Student: The target is an SCP-2 sterol transfer family protein from a Gammaproteobacteria bacterium.

Target sequence: MGFKFLSDEWFAEVDKIREEAGDLEIPEQLADLKLNLVITEAPQGDAQMLMNGGNIEKGNDPDCATTLTVPYDLAKKLFIDGDNQAAMQGFMSGQIKVDGDMSKLMSMQTVQPSDKQQELQEKIRSMTEA

Starting nanobody, numbered sequentially along its chain: QVQLQESGGGLVQAGGSLRLSCAASGTLGEDNIMGWYRQAPGKERELVAGITDDGDIYYADSVKGRFTISRDNAKNTVYLQMNSLKPEDTAVYYCAVIQFKNFLFFLPYEYWGQGTQVTVSS

Predicted structure:
Amino acid sequence: MGFKFLSDEWFAEVDKIREEAGDLEIPEQLADLKLNLVITEAPQGDAQMLMNGGNIEKGNDPDCATTLTVPYDLAKKLFIDGDNQAAMQGFMSGQIKVDGDMSKLMSMQTVQPSDKQQELQEKIRSMTEA
Amino acid sequence: QVQLQESGGGLVQAGGSLRLSCAASGTLGEDNIMGWYRQAPGKERELVAGITDDGDIYYADSVKGRFTISRDNAKNTVYLQMNSLKPEDTAVYYCAVIQFKNFLFFLPYEYWGQGTQVTVSS
């Protein structure tokens, strides 16, 4: 019915959707931000991703100042389902770990995603297996 | 963008009580945790208690039953009532706020106070 979160096929579909979306009109503050994402316990092994300019890319950047580490099932609730209550419970229980310099990420707290980024997220959510 | 001001620490005898408070400046909005961490000499900082904007509460096992966390959302203030204090509760206590924003790239934004010393004498 859909693609498994973080599978090779899922990443390929994300790339296709991103190419079809064209210019996402990413806010300037997001365009300069990088965040390493480590997703542990994924079915196909640990996954490494990079948020780069508001886009998700495969792999980590060793020069990136900040790494967020999240278990797979929780990451799915956060990134696909938008479950902020699960996020807070995961943070209080120590499942979500933040390593490194957070100062650049603090500039994102007032930034709103563009309408095109929101449309992209919905397409990714719709094609991701529940 | 969020600034935290703690108060209420000090010296107390074992078995005594203290009440910490921490006011946050700025707008917190929804989806945040206010809480207290502590760091004893030579130890890592640990979460003592946390409370979400919706009122969900966490306590570390070492303080459960003795400490009570509460918050006043109108004043953006979190309180920690510490009863039955023990010498092992001696630490610097830090107020923290964790905001969760952005729907595409979930990010926990952490803000920390400067800390207040709590010393429990035997």
């Amino acid at each position: 019915m859909g693609f498994k979160f973080l599978s090779d096929e899922w990443f390929a579909e994300v790339d296709k959707i991103r190419e079809e979306a064209g210019d996402l009109e990413i806010p300037e503050q997001l365009a300069d931000l990088k965040l390493n994402l480590v997703i542990t316990e994924a079915p196909q092994g640990d996954a490494q991703m990079l948020m780069n300019g508001g886009n998700i890319e495969k792999g980590n950047d060793p020069d990136c100042a900040t790494t967020l580490t999240v278990p797979y099932d929780l990451a799915k609730k956060l990134f696909i389902d938008g479950d902020n209550q699960a996020a807070m419970q995961g943070f209080m229980s120590g499942q979500i770990k933040v390593d490194g310099d957070m100062s650049k990420l603090m500039s994102m707290q007032t930034v709103q995603p563009s309408d095109k980024q929101q449309e992209l997220q919905e397409k990714i959510r719709s094609m991701t297996e529940a | 963008q969020v600034q935290l001001q703690e108060s209420g620490g000090g010296l107390v005898q074992a078995g005594g009580s203290l009440r910490l408070s921490c006011a946050a400046s700025g707008t917190l909005g929804e989806d945040n945790i206010m809480g207290w961490y502590r760091q004893a000499p030579g130890k890592e900082r640990e979460l003592v208690a946390g409370i979400t904007d919706d009122g969900d509460i966490y306590y570390a096992d070492s303080v459960k039953g003795r400490f009570t966390i509460s918050r006043d959302n109108a004043k953006n203030t979190v309180y920690l009532q510490m009863n039955s204090l023990k010498p092992e509760d001696t630490a610097v206590y830090y107020c923290a706020v964790i905001q969760f924003k952005n729907f595409l790239f979930f990010l926990p934004y952490e803000y920390w106070g400067q800390g207040t010393q709590v010393t429990v004498s035997s």

Tutor: Every structure and effect on binding described here is computed rather than measured.

Student: In the binder's CDR3, Phe103 rests against target Pro113. What does Phe103→His do?

Tutor: It is predicted to weaken binding, so Phe stays. No reliable pose emerges, but histidine may be too polar to replace a greasy ring beside proline.

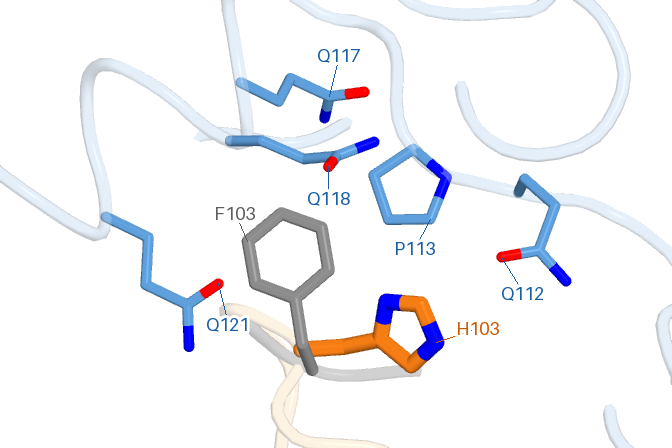
Phe103→His near target Pro113 and Gln117, with the old side chain gray, the new one orange and target residues blue. Each close-up shows one of several predicted models, with close polar atoms joined by dashes; the text counts only contacts that most of the models share.

Student: Gly50 in CDR2 only grazes target Met92. How does Gly50→Gln fare?

Tutor: It comes out behind in the prediction. Its placement is uncertain, though there may be little room for a side chain here.

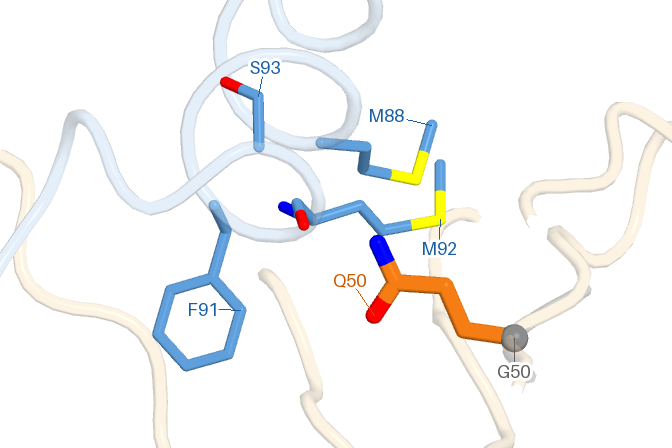
Gly50→Gln laid onto the earlier pose, near target Phe91 and Met92.

Student: Tyr58, also in CDR2, leans on that methionine. What about Tyr58→Arg?

Tutor: Predicted affinity increases, and this becomes the working design. Arg58 keeps target Met92 and adds Ser93, while binder Phe103 gains target Met51. Arginine's long stem probably lies along the methionine while its polar end extends farther.

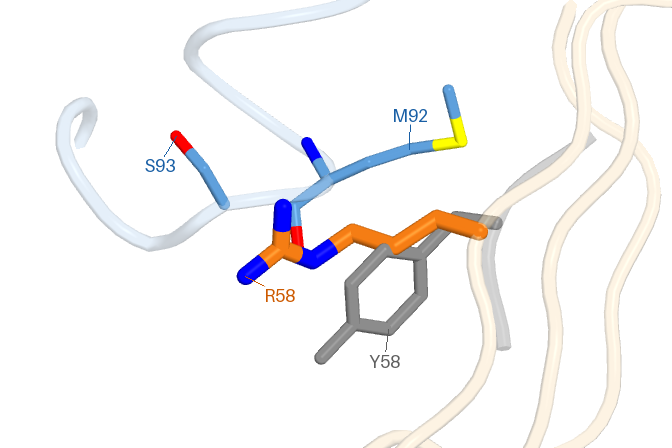
Tyr58→Arg beside target Met92 and Ser93.

Student: With Arg58 touching target Met92 and Ser93, what does Arg58→Lys do?

Tutor: The prediction is essentially unchanged, and Arg stays. Lysine holds Met92 alone, and binder Phe103 loses target Met51, so neither recently gained contact seems essential.

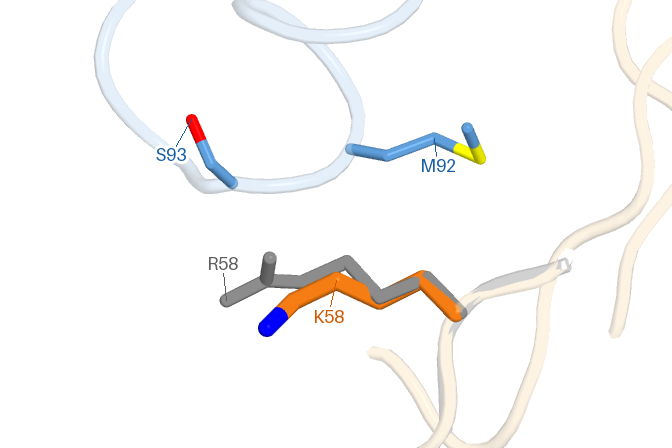
Arg58→Lys beside target Met92 and Ser93.

Student: Glu110 in CDR3 lies against target Phe91. And Glu110→Asp?

Tutor: It is computed to be strongly unfavorable. Asp110 leaves Phe91 and makes a backbone hydrogen bond to target Gln109. The pose shifts, and binder Asp31 loses its hydrogen bond to target Asn84. Since the charge is unchanged, the shorter reach is the likely problem.

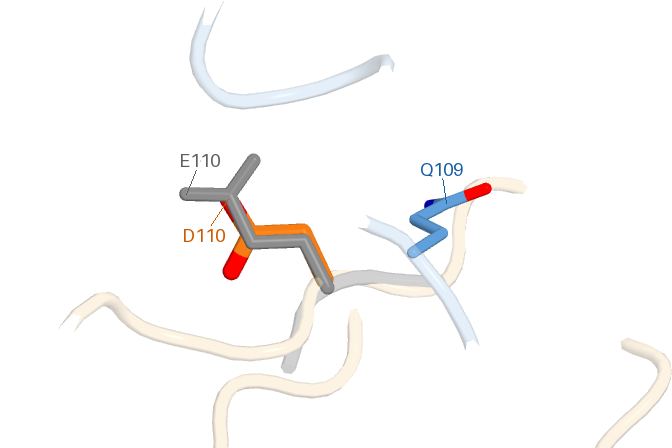
Glu110→Asp near target Gln109, with the old binder laid onto the new pose.

Student: Ile57 in CDR2 has no consistent contact with the target. What happens with Ile57→Thr?

Tutor: Predicted affinity holds level, and Ile is kept. Threonine doesn't engage the target either, which probably explains the tolerance.

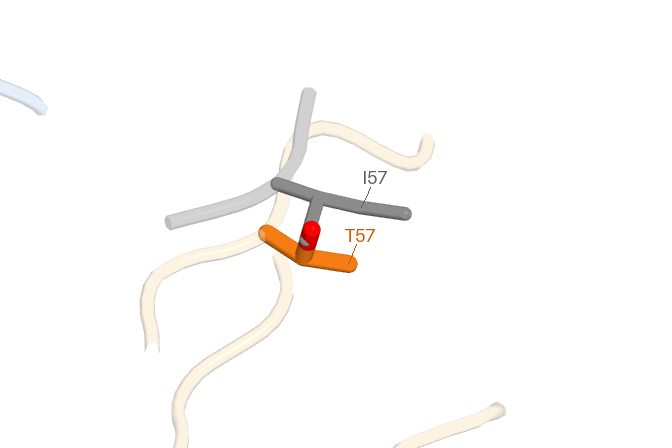
Ile57→Thr, with no target residue close enough to draw.

Student: Back at Gly50, with its faint contact to target Met92, what about Gly50→Trp?

Tutor: That variant is inferior by the score. Trp50 reaches target Phe91, but the binder shifts, separating its Ile98 from Phe91 and its Arg58 from target Ser93. Together with the glutamine result, this suggests that bulk here displaces useful contacts.

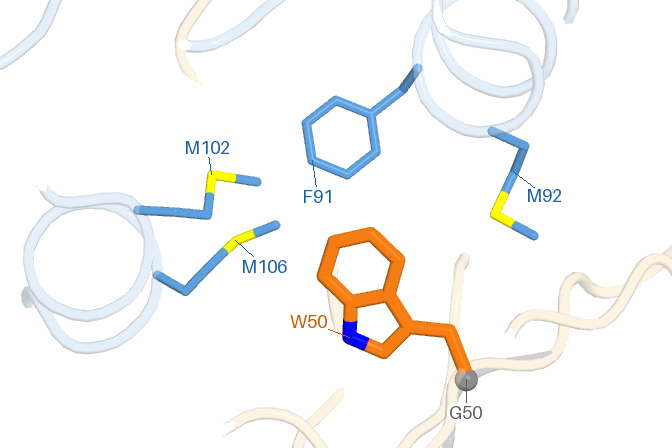
Gly50→Trp near target Phe91 and Met92, with the old binder laid onto the new pose.

Student: Arg58 still spans target Met92 and Ser93 in the working design. How does Arg58→Ser compare?

Tutor: It falls far behind in the prediction, with no dependable pose. Tyrosine, arginine and lysine all reach Met92, and serine is probably too short to cover it.

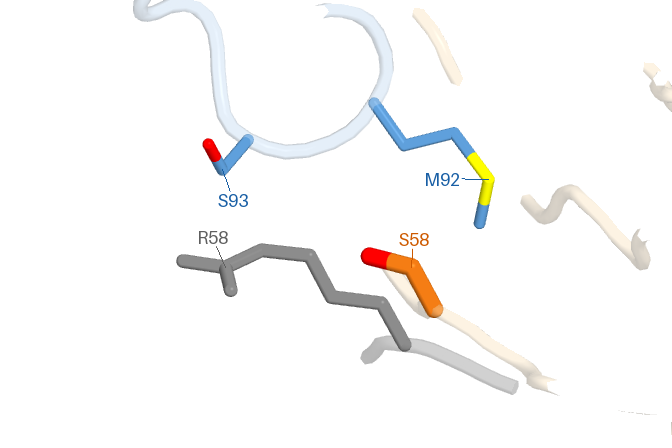
Arg58→Ser near target Met92 and Ser93.

Student: Leu104 in CDR3 touches target Gly54, Pro113 and Gln121, and its backbone hydrogen-bonds to that glutamine. What does Leu104→Ser do?

Tutor: Predicted affinity decreases. Serine retains only Pro113, and the pose moves. Leucine's nonpolar bulk may help seat this stretch of the loop.

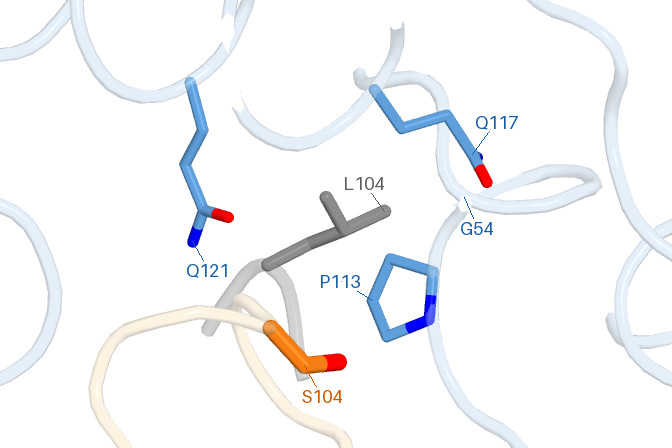
Leu104→Ser near target Gly54, Pro113 and Gln121.

Student: Phe100 in CDR3 sits on a target helix at Ala87, Met88 and Phe91. What about Phe100→Ala?

Tutor: It is predicted to weaken binding greatly. There is no trustworthy pose, but a methyl group would presumably leave much of that hydrophobic patch uncovered.

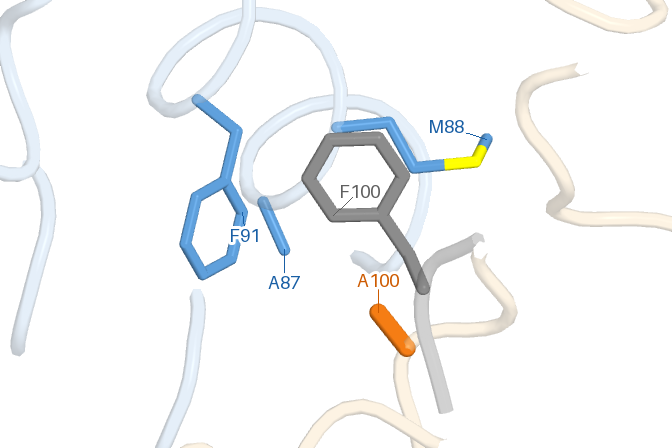
Phe100→Ala near target Ala87, Met88 and Phe91.

Student: And Phe100→Leu, replacing the same ring on the same patch?

Tutor: This too is far inferior by the score, and its placement is unresolved. Being hydrophobic seems insufficient, and the site probably needs the ring's size or flat shape.

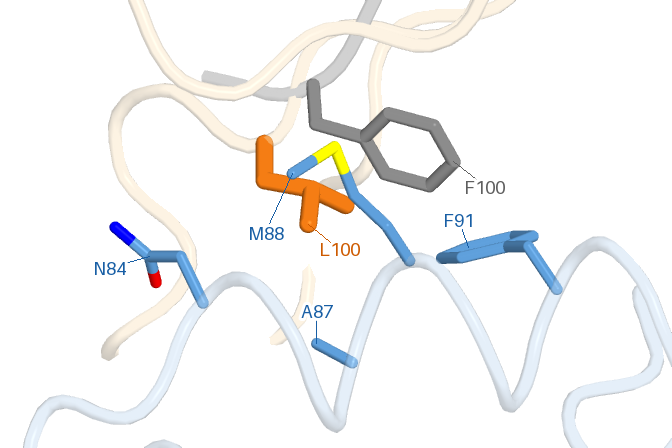
Phe100→Leu near target Asn84, Ala87, Met88 and Phe91.

Student: Tyr109 in CDR3 contacts target Leu105, Met106, Met108 and Gln109. How does Tyr109→Leu fare?

Tutor: It comes out ahead in the prediction and joins Arg58 in the working design. Leu109 keeps all those partners except Met106. Binder Phe103 trades target Met51 for Val111, while binder Leu104 and Phe106 gain target Leu120 and Phe79, respectively. A smaller nonpolar side chain may let the whole loop settle better.

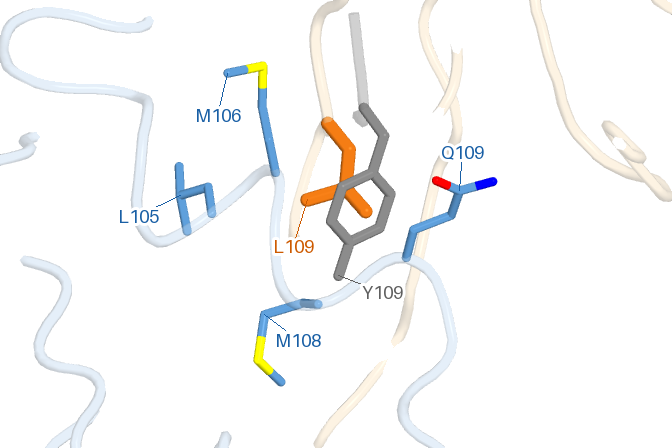
Tyr109→Leu beside target Leu105, Met106, Met108 and Gln109.

Student: Binder Phe106, in the same loop, now touches target Leu78, Phe79, Ala87 and Ile96. What does Phe106→Met do?

Tutor: It is predicted to strengthen binding and is carried forward. The methionine contacts target Leu78, Gly82 and Asn84. Next door, binder Phe105 leaves target Met51 and gains Leu68, Val70 and Ala75. A flexible chain may give that neighboring ring room to enter a hydrophobic pocket.

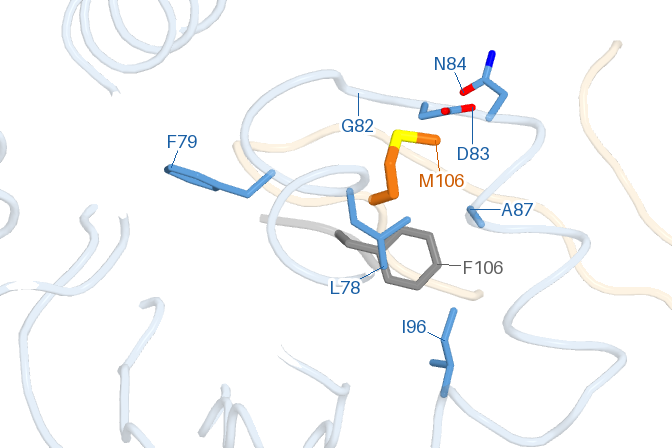
Phe106→Met among target Leu78, Phe79, Gly82, Asn84, Ala87 and Ile96.

Student: Pro108 in CDR3 meets target Leu68 and Phe91. What about Pro108→Ile?

Tutor: The mutation is computed to be unfavorable. Isoleucine keeps both partners and adds target Val98, but binder Phe105 retreats from target Leu68, Val70 and Ala75 to Met51 and Ile56. Proline's rigidity may hold the loop in a shape worth more than the local gain.

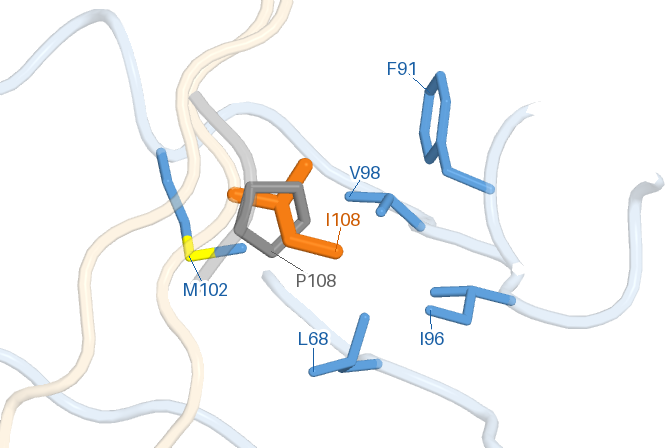
Pro108→Ile near target Leu68, Phe91 and Val98.

Student: Binder Phe105 itself lies among target Leu68, Val70, Ala75, Leu78 and Phe79. What happens with Phe105→Pro?

Tutor: Predicted affinity decreases sharply. Only the Phe79 contact survives, and binder Asn102 loses its hydrogen bond to target Gln121. Proline probably both underfills the pocket and bends the loop.

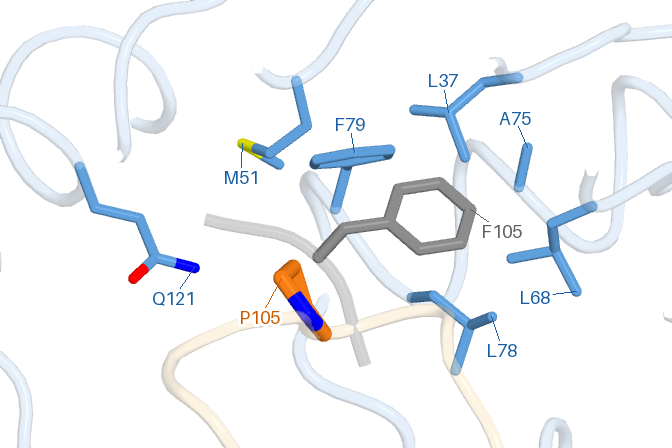
Phe105→Pro among target Leu68, Ala75, Leu78 and Phe79.

Student: Asp56 in CDR2 just brushes target Gln85 and Gln89. And Asp56→Trp?

Tutor: The two are about even by the score, so Asp stays. Tryptophan settles against target Gln89 and Met92, and the contacts don't explain why that brings no gain.

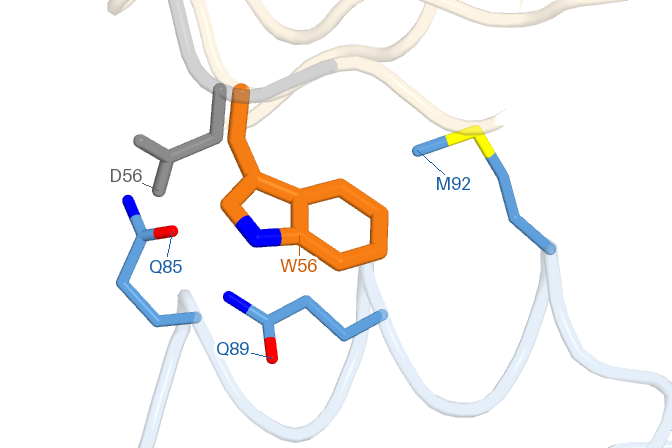
Asp56→Trp near target Gln85, Gln89 and Met92.

Student: Glu110 still rests on target Phe91. How does Glu110→Gln compare?

Tutor: It comes out far behind in the prediction. Glutamine keeps Phe91, but binder Lys101 loses its hydrogen bond to the backbone of target Gln109, and binder Phe103 loses target Leu30. Alongside the aspartate result, this suggests that both length and charge matter, perhaps for organizing CDR3, though the contacts don't show how the charge acts.

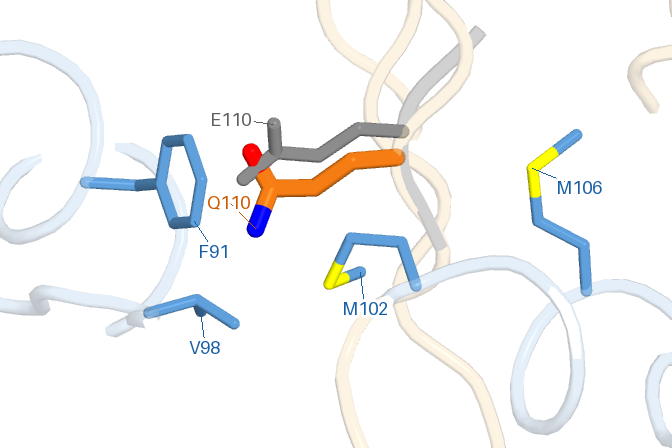
Glu110→Gln near target Phe91, Val98, Met102 and Met106.

Student: Which design is best overall?

Tutor: The one carrying Tyr58→Arg + Tyr109→Leu + Phe106→Met. It is far superior to the start by the score, with moderate confidence in its modelled interface.

Final sequence: QVQLQESGGGLVQAGGSLRLSCAASGTLGEDNIMGWYRQAPGKERELVAGITDDGDIRYADSVKGRFTISRDNAKNTVYLQMNSLKPEDTAVYYCAVIQFKNFLFMLPLEYWGQGTQVTVSS

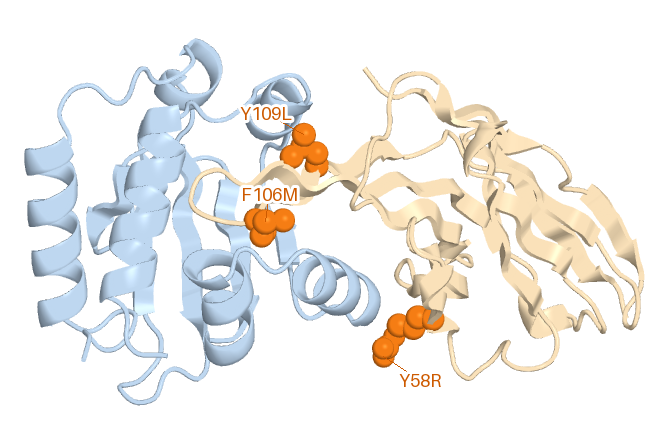
The final complex, with the target pale blue, the binder pale orange and its Arg58, Met106 and Leu109 side chains as orange spheres.

Student: What does this target want from a binder?

Tutor: The predictions favor a largely hydrophobic CDR3 with a precise shape. They prefer aromatic Phe100 against target Ala87, Met88 and Phe91, and Phe105 in the pocket around target Leu68, Val70 and Phe79. Binder Phe103 and Leu104 supply further nonpolar contact, and Pro108 appears to set the loop's geometry. Bigger is not always better, since flexible Met at binder position 106 and compact Leu at 109 both beat aromatic rings. At 110, Glu is preferred over both close relatives tried.

In CDR2, they favor a long side chain such as Arg or Lys at 58, over target Met92, and Gly at 50, while 56 and 57 tolerate the mutations tried. They argue against adding bulk at 50, shortening 58 to serine, putting polar residues at 103 or 104, and removing the rings at 100, 105 or 108.